Reading the interface of a minibinder against a DUF402 domain protein

The starting design is a helical minibinder of 64 residues, set against a DUF402 domain-containing protein from the Terrabacteria group.

Target sequence: MELQENQYVYIQSYKHDGSLHRTWAMGYVLEANEKRIVAVTNRTLVSESDGRKWVTREPAICFFYPDKWYNVICMIRKTGIHYYCNLASPSIYDGEAIKNIDYDLDVKVSPTGKTMLLDEDEYEQHAREMAYSKALDRAIHKGLDRLMVDIRLRNSPFEHHEINALYERYLACMELEKKQ

Starting binder sequence: MSENLRHIRLIAQISHDSPDRPGLGPLLVEMIDALVELPPDEARAKLDRIAARVERARERAARR

Backbone model:
Amino acid sequence: MELQENQYVYIQSYKHDGSLHRTWAMGYVLEANEKRIVAVTNRTLVSESDGRKWVTREPAICFFYPDKWYNVICMIRKTGIHYYCNLASPSIYDGEAIKNIDYDLDVKVSPTGKTMLLDEDEYEQHAREMAYSKALDRAIHKGLDRLMVDIRLRNSPFEHHEINALYERYLACMELEKKQ
Amino acid sequence: MSENLRHIRLIAQISHDSPDRPGLGPLLVEMIDALVELPPDEARAKLDRIAARVERARERAARR
């Protein structure tokens, strides 16, 4: 994989009609290997499909997988670790950005483990509008089933010790950046 | 990671390097559709055809 640790990378999410959905400029790469990419957004410019722009206010540790149909945004807040999981195609790095296709469904996991599936009505609408095939629908829902298993079993990244360790690594990397 | 997903990543990297790239969103959608709709061997054959198309576009751009 050409993406390296300790570099910055764009993150770009698309919709099934090929249009650009959302961009982040930029994430700091903590880990990049054949199993996953871990990147941190902090005070990061986000661009929405309607042209609206905003800047993230909390650090988020983002997990992208080359072979899973979800990605995970882990937000570190005073109230604890919050997970925002997007049903999406496997993610790739194309030499410019981490890219995936967002498939509408989201799962939130609270610091106490309460889990909530969101945006089922949006999924149904987009499936009609962008003509999701039956094979695609099956792949997305298989991804949702796997995501729910990983949450329930506390498989990576749904284990708080791992998140805290990654955040400590991020802070150490930022201190080194200040010195040079 | 499956061999077809690895192939999709490589095709995307070739397209990124091309001055005449056809737009990364539609290409990604096309490749993901091939991956989910076709048996693995047929998906690979279609990805190979997509790769050839991307390479021809890159070669044309290089001649200009």

The binder meets the target mainly through its first two helices. Helix 1 lies along the target's loops at Pro66, Asp67, Pro90 and Tyr93 to Glu96, and the binder's Arg21, in the connecting loop, forms a salt bridge with Glu96. Helix 2 runs from the target's Lys99 to Ile101 strand, past Ser89 and His16, to Trp69, Ala135 and Leu136.

All structures and binding outcomes here are computed predictions, not laboratory measurements. Each variant is compared with the reference, the best design up to that point.

1. The first variant has threonine in place of Asp33, a helix 2 residue that hydrogen-bonds to the target's His16. The predicted verdict is improved binding. Thr33 only grazes His16, and the binder's Val36 loses contact with the target's Ala135, so the contacts do not explain the gain. Removing a charge from the rim of a hydrophobic face may help. This variant becomes the reference.

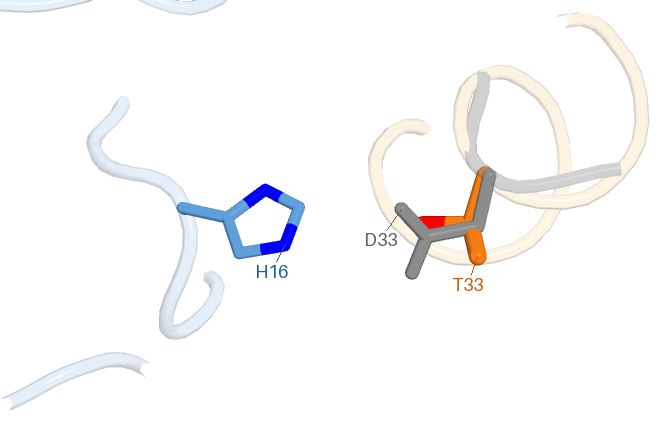
Threonine (orange) in place of the binder's Asp33 (gray), with the target's His16 (blue). Only one of the repeated predictions is pictured each time, with dashes for its possible hydrogen bonds; the text counts only contacts that most of the models share.

2. Next comes arginine in place of Leu28, which packs from helix 2 against the target's Ile92, Lys99, Asn100 and Ile101. With this mutation, the binder is predicted to bind far worse. No reliable binding arrangement emerges, so there are no new contacts to read. A positive charge probably fits poorly between two isoleucines and beside a lysine.

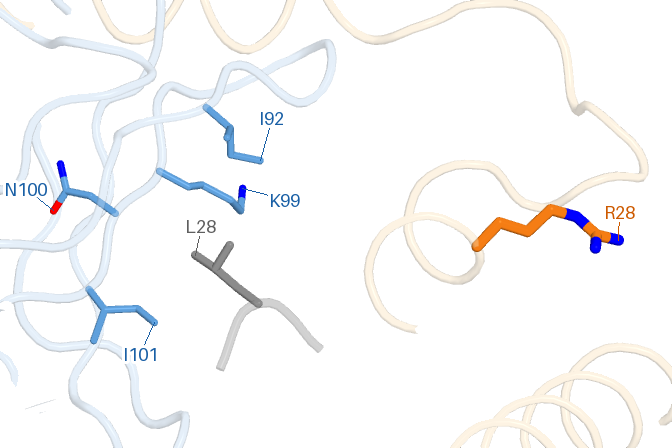
Arginine in place of Leu28, laid onto the earlier design's pose, with the target's Ile92, Lys99, Asn100 and Ile101.

3. A turn along helix 2, we put valine in place of Ile32, which rests on the target's Ser89 and Ile101. Here the mutation keeps predicted binding about steady. Val32 reaches both partners, suggesting that isoleucine's extra carbon contributes little. The reference keeps Ile32.

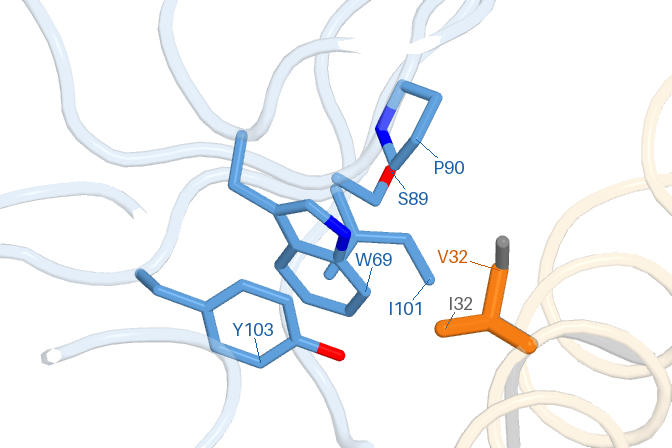
Valine in place of Ile32, with the target's Trp69, Ser89, Pro90, Ile101 and Tyr103.

4. Now take alanine in place of Val36, which sits late in helix 2 against the target's Trp69 and Leu136. Introducing it leaves the expected affinity essentially unchanged. Ala36 keeps both contacts, while the binder's Leu5 picks up the target's Pro66 and its Glu37 picks up Ala135. A small nonpolar group seems sufficient, but brings no clear advantage, and Val36 stays.

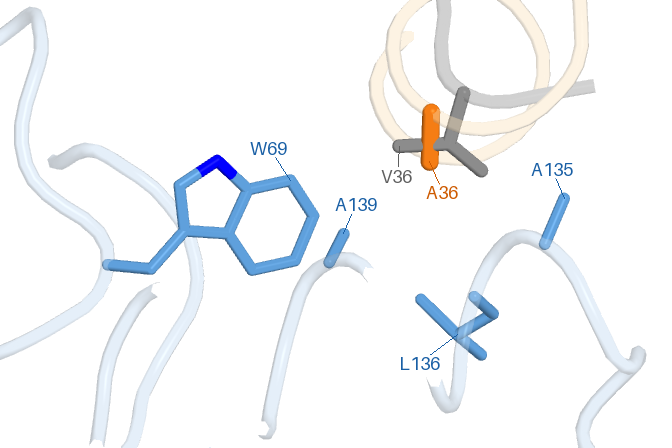
Alanine in place of Val36, with the target's Trp69, Ala135, Leu136 and Ala139.

5. This variant has alanine in place of Val29, the helix 2 residue lying against the target's His16 and Ile101. Following the mutation, predicted binding is reduced. Ala29 scarcely reaches either partner and probably leaves a gap. The same trimming that position 36 tolerates is costly here.

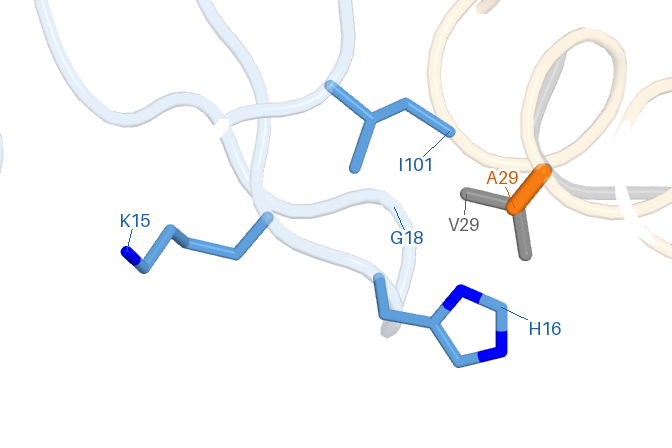
Alanine in place of Val29, with the target's Lys15, His16, Gly18 and Ile101.

6. We return to the contact with the target's Trp69 and Leu136, with threonine in place of Val36. The computed verdict is reduced binding. Thr36 holds on to Trp69 but loses Leu136. Threonine is about the size of valine, and the smaller alanine is tolerated, so the likely trouble is a polar hydroxyl on a hydrophobic patch.

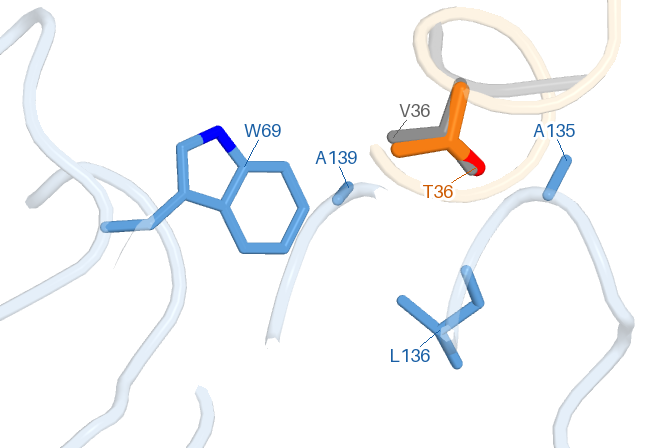
Threonine in place of Val36, with the target's Trp69, Ala135, Leu136 and Ala139.

7. Consider methionine in place of Val29, again at the contact with the target's His16 and Ile101. With it, the binder is expected to bind much worse. Met29 touches His16 but no longer Ile101. Both a shorter and a longer side chain weaken the Ile101 contact, which suggests a space suited to valine's compact, branched shape.

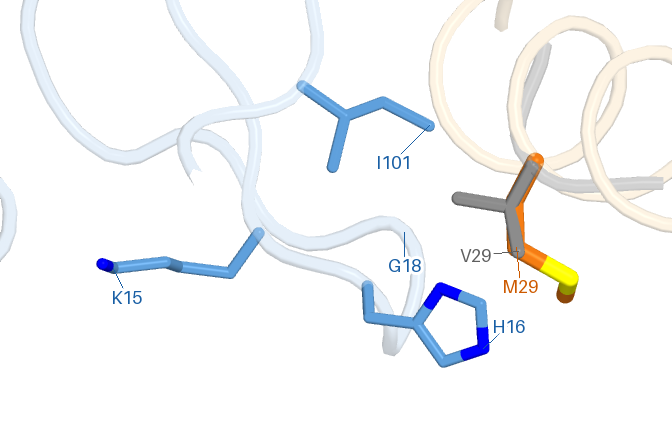
Methionine in place of Val29, with the target's Lys15, His16, Gly18 and Ile101.

8. Near the start of helix 2 comes serine in place of Gly25, which only brushes the target's Tyr14 and Gly18. Here the mutation sharply lowers predicted binding. Ser25 packs against both and hydrogen-bonds to the Gly18 backbone, but the binder's Pro26 loses its contact with Gly18. Glycine probably allows a close approach that even a small side chain obstructs, so added contacts need not mean a better fit.

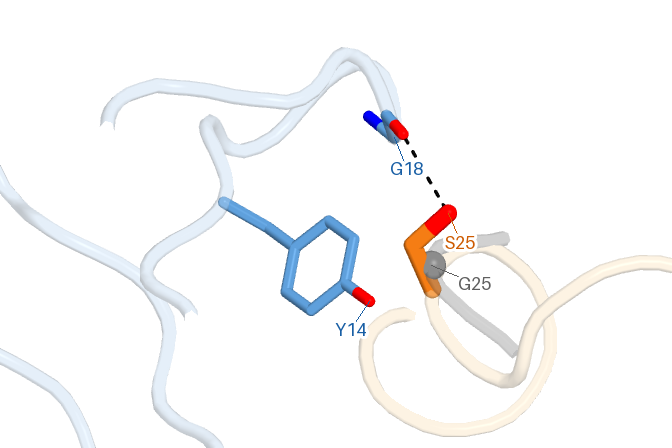
Serine in place of Gly25, with the target's Tyr14 and Gly18.

9. Moving to helix 1, we put isoleucine in place of Arg6, which makes only glancing contact with the target's Glu34. Introducing it leaves the modelled affinity about the same. Ile6 has no persistent partner on the target, and the binder's Arg9 loses its salt bridge with Glu34. Neither interaction with Glu34 appears essential, and the reference is unchanged.

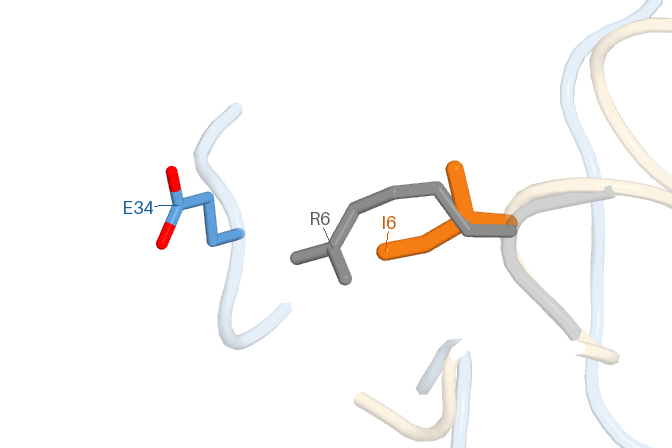
Isoleucine in place of Arg6, with the target's Glu34.

10. The next variant has arginine in place of the binder's own His16, which lies late in helix 1 against the target's Met1, Asp94, Gly95 and Glu96. Following this mutation, predicted binding falls. Arg16 retains the last three contacts and adds a hydrogen bond to the Asp94 backbone, but loses Met1. It forms no salt bridge despite the nearby acids, and may be too long to sit well here.

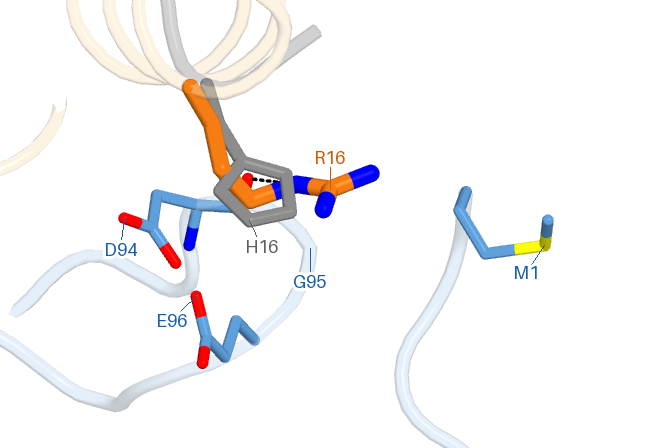
Arginine in place of the binder's His16, with the target's Met1, Asp94, Gly95 and Glu96.

11. Now we try leucine in place of Arg9, the helix 1 residue that forms a salt bridge with the target's Glu34. The predicted verdict is weaker binding. Leu9 gives up that pairing and packs against the target's Ile92. Variant 9 loses the same bridge at no evident cost, so its loss is an incomplete explanation. Leucine may also disturb how the helix sits over Ile92.

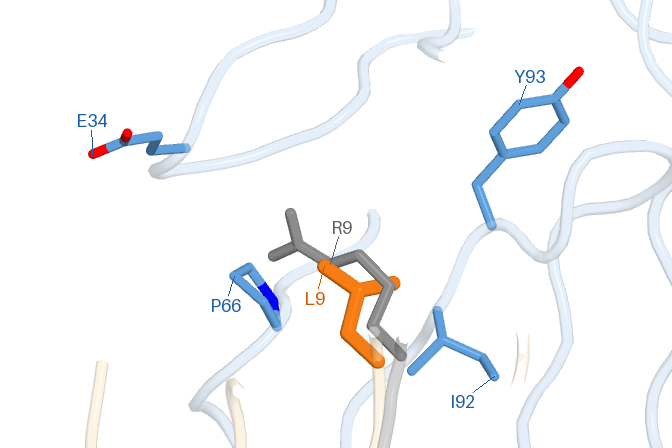
Leucine in place of Arg9, with the target's Glu34, Pro66, Ile92 and Tyr93.

12. A turn further on is valine in place of Ala12, which lightly touches the target's Ile92 and Asp94. With valine there, the binder is predicted to bind worse. Val12 packs against both, and the binder's Ile8 and Arg9 also reach Ile92, but its Gln13 loses a hydrogen bond to the backbone of the target's Met1. The extra bulk plausibly shifts helix 1 into a poorer position.

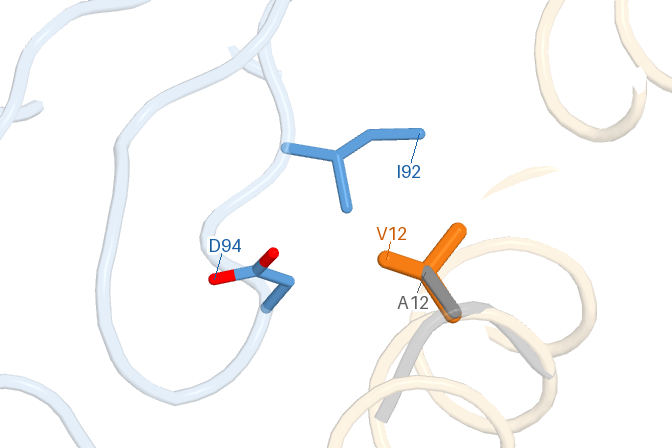
Valine in place of Ala12, with the target's Ile92 and Asp94.

13. Back on helix 2, we put leucine in place of Ile32, the partner of the target's Ser89 and Ile101. Here the mutation lowers computed binding. Leu32 keeps Ile101 but loses Ser89, although the binder's Val36 gains the target's Ala139. Isoleucine and valine both branch at the beta carbon, whereas leucine branches further out, so shape seems to matter more than volume.

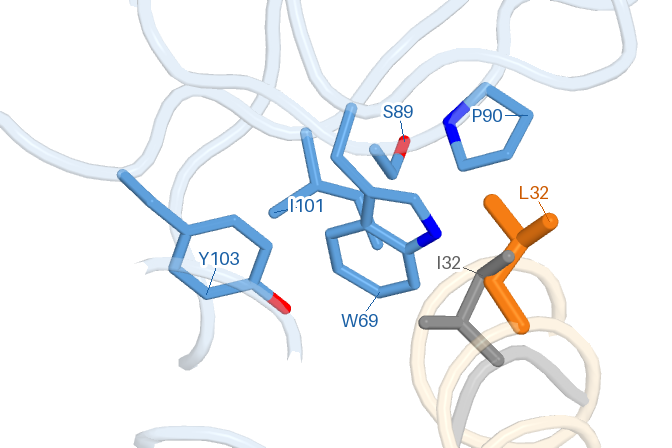
Leucine in place of Ile32, with the target's Trp69, Ser89, Pro90, Ile101 and Tyr103.

14. This variant has arginine in place of Glu55, a helix 3 residue with no lasting target contact. Introducing it increases the predicted affinity. Arg55 also stays clear of the target, but the contacts of helix 1 change. The binder's Leu5 and Ile8 gain the target's Pro66, which the binder's Met1 leaves. Ile8 takes over the target's Pro90 from Leu5, and the salt bridge from Arg9 to the target's Glu34 is lost. The charge reversal presumably acts indirectly, through the binder's fold or overall charge. This variant, carrying Thr33 and Arg55, becomes the reference.

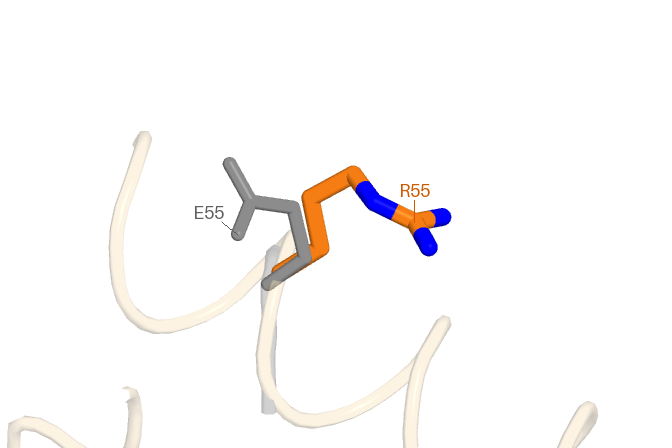
Arginine in place of Glu55, with no target residue close enough to be drawn.

15. Next is leucine in place of Ala12, which in the new reference packs against the target's Ile92. Following the mutation, predicted binding is greatly reduced. Leu12 contacts the target's Asp94 instead, and the binder's Ile11 also loses Ile92. The binder's Ile8 leaves Pro66 and Pro90, moving with Arg9 onto Ile92, while Leu5 returns to Pro90. As with valine, a larger side chain appears to push helix 1 out of place.

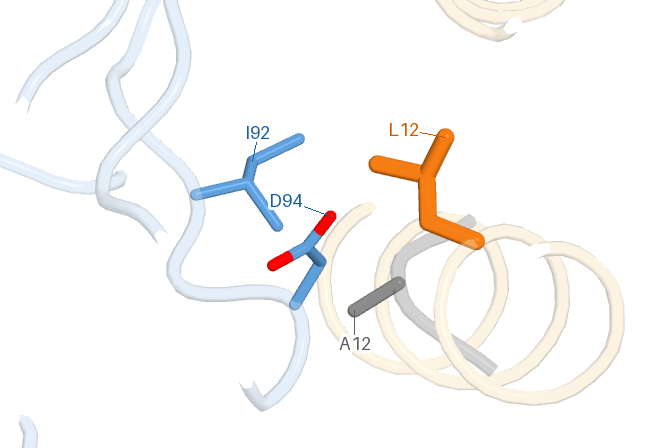
Leucine in place of Ala12, with the old binder laid onto the new pose and the target's Ile92 and Asp94 drawn.

16. We put glutamine in place of the binder's His16, which now rests on the target's Met1 and Asp94. The computed verdict is roughly unchanged binding. Gln16 keeps both contacts and adds a hydrogen bond to the Met1 backbone. Unlike arginine, this neutral side chain has about the reach of histidine, which may explain why it is tolerated. The reference keeps His16.

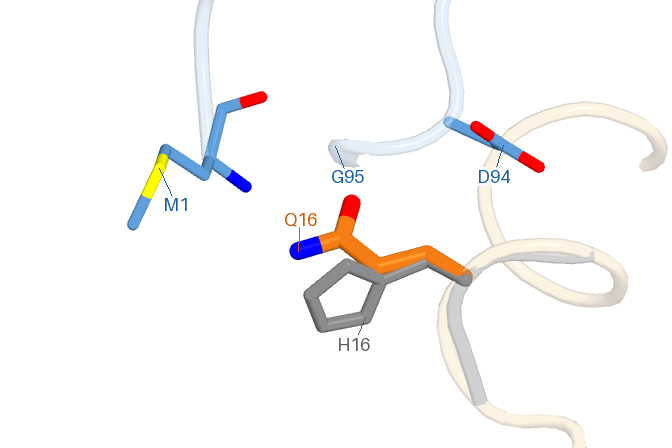
Glutamine in place of the binder's His16, with the target's Met1, Asp94 and Gly95.

The best design overall is variant 14, with threonine in place of Asp33 and arginine in place of Glu55. It is predicted to bind far better than the starting design, and its interface is modelled with confidence.

Final binder sequence: MSENLRHIRLIAQISHDSPDRPGLGPLLVEMITALVELPPDEARAKLDRIAARVRRARERAARR

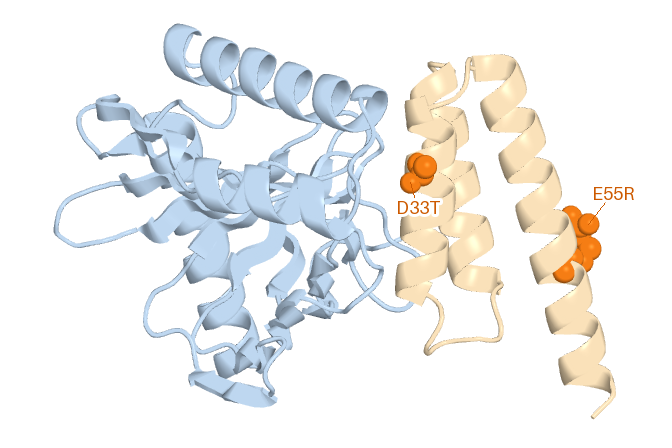
The whole final complex, with the target pale blue, the binder pale orange and the side chains that differ from the start as orange spheres.

For this target, the predictions favor a closely fitted hydrophobic face on helix 2. The binder's Leu28, Val29 and Ile32 surround the target's Ile101. Position 28 favors leucine over charged arginine, position 29 valine over a shorter or longer chain, and position 32 isoleucine or valine over leucine. Position 36, against the target's Trp69 and Leu136, suits nonpolar valine or alanine better than threonine.

On helix 1, the binder's Leu5 and Ile8 cover the target's Pro66, with Ile8 also on Pro90, while Ile11 and Ala12 meet the target's Ile92. The predictions prefer histidine or glutamine to arginine at position 16, and arginine to leucine at position 9. In the final design, the binder's Ser15, Arg21 and Glu37 supply polar links to the target's Asp94, Glu96 and Ser133, respectively, though none is tested by mutation.

The predictions argue against adding bulk at the binder's Gly25 or Ala12, even when it creates contacts. They favor threonine over aspartate at position 33 and arginine over glutamate at position 55, two positions that barely reach the target or miss it altogether.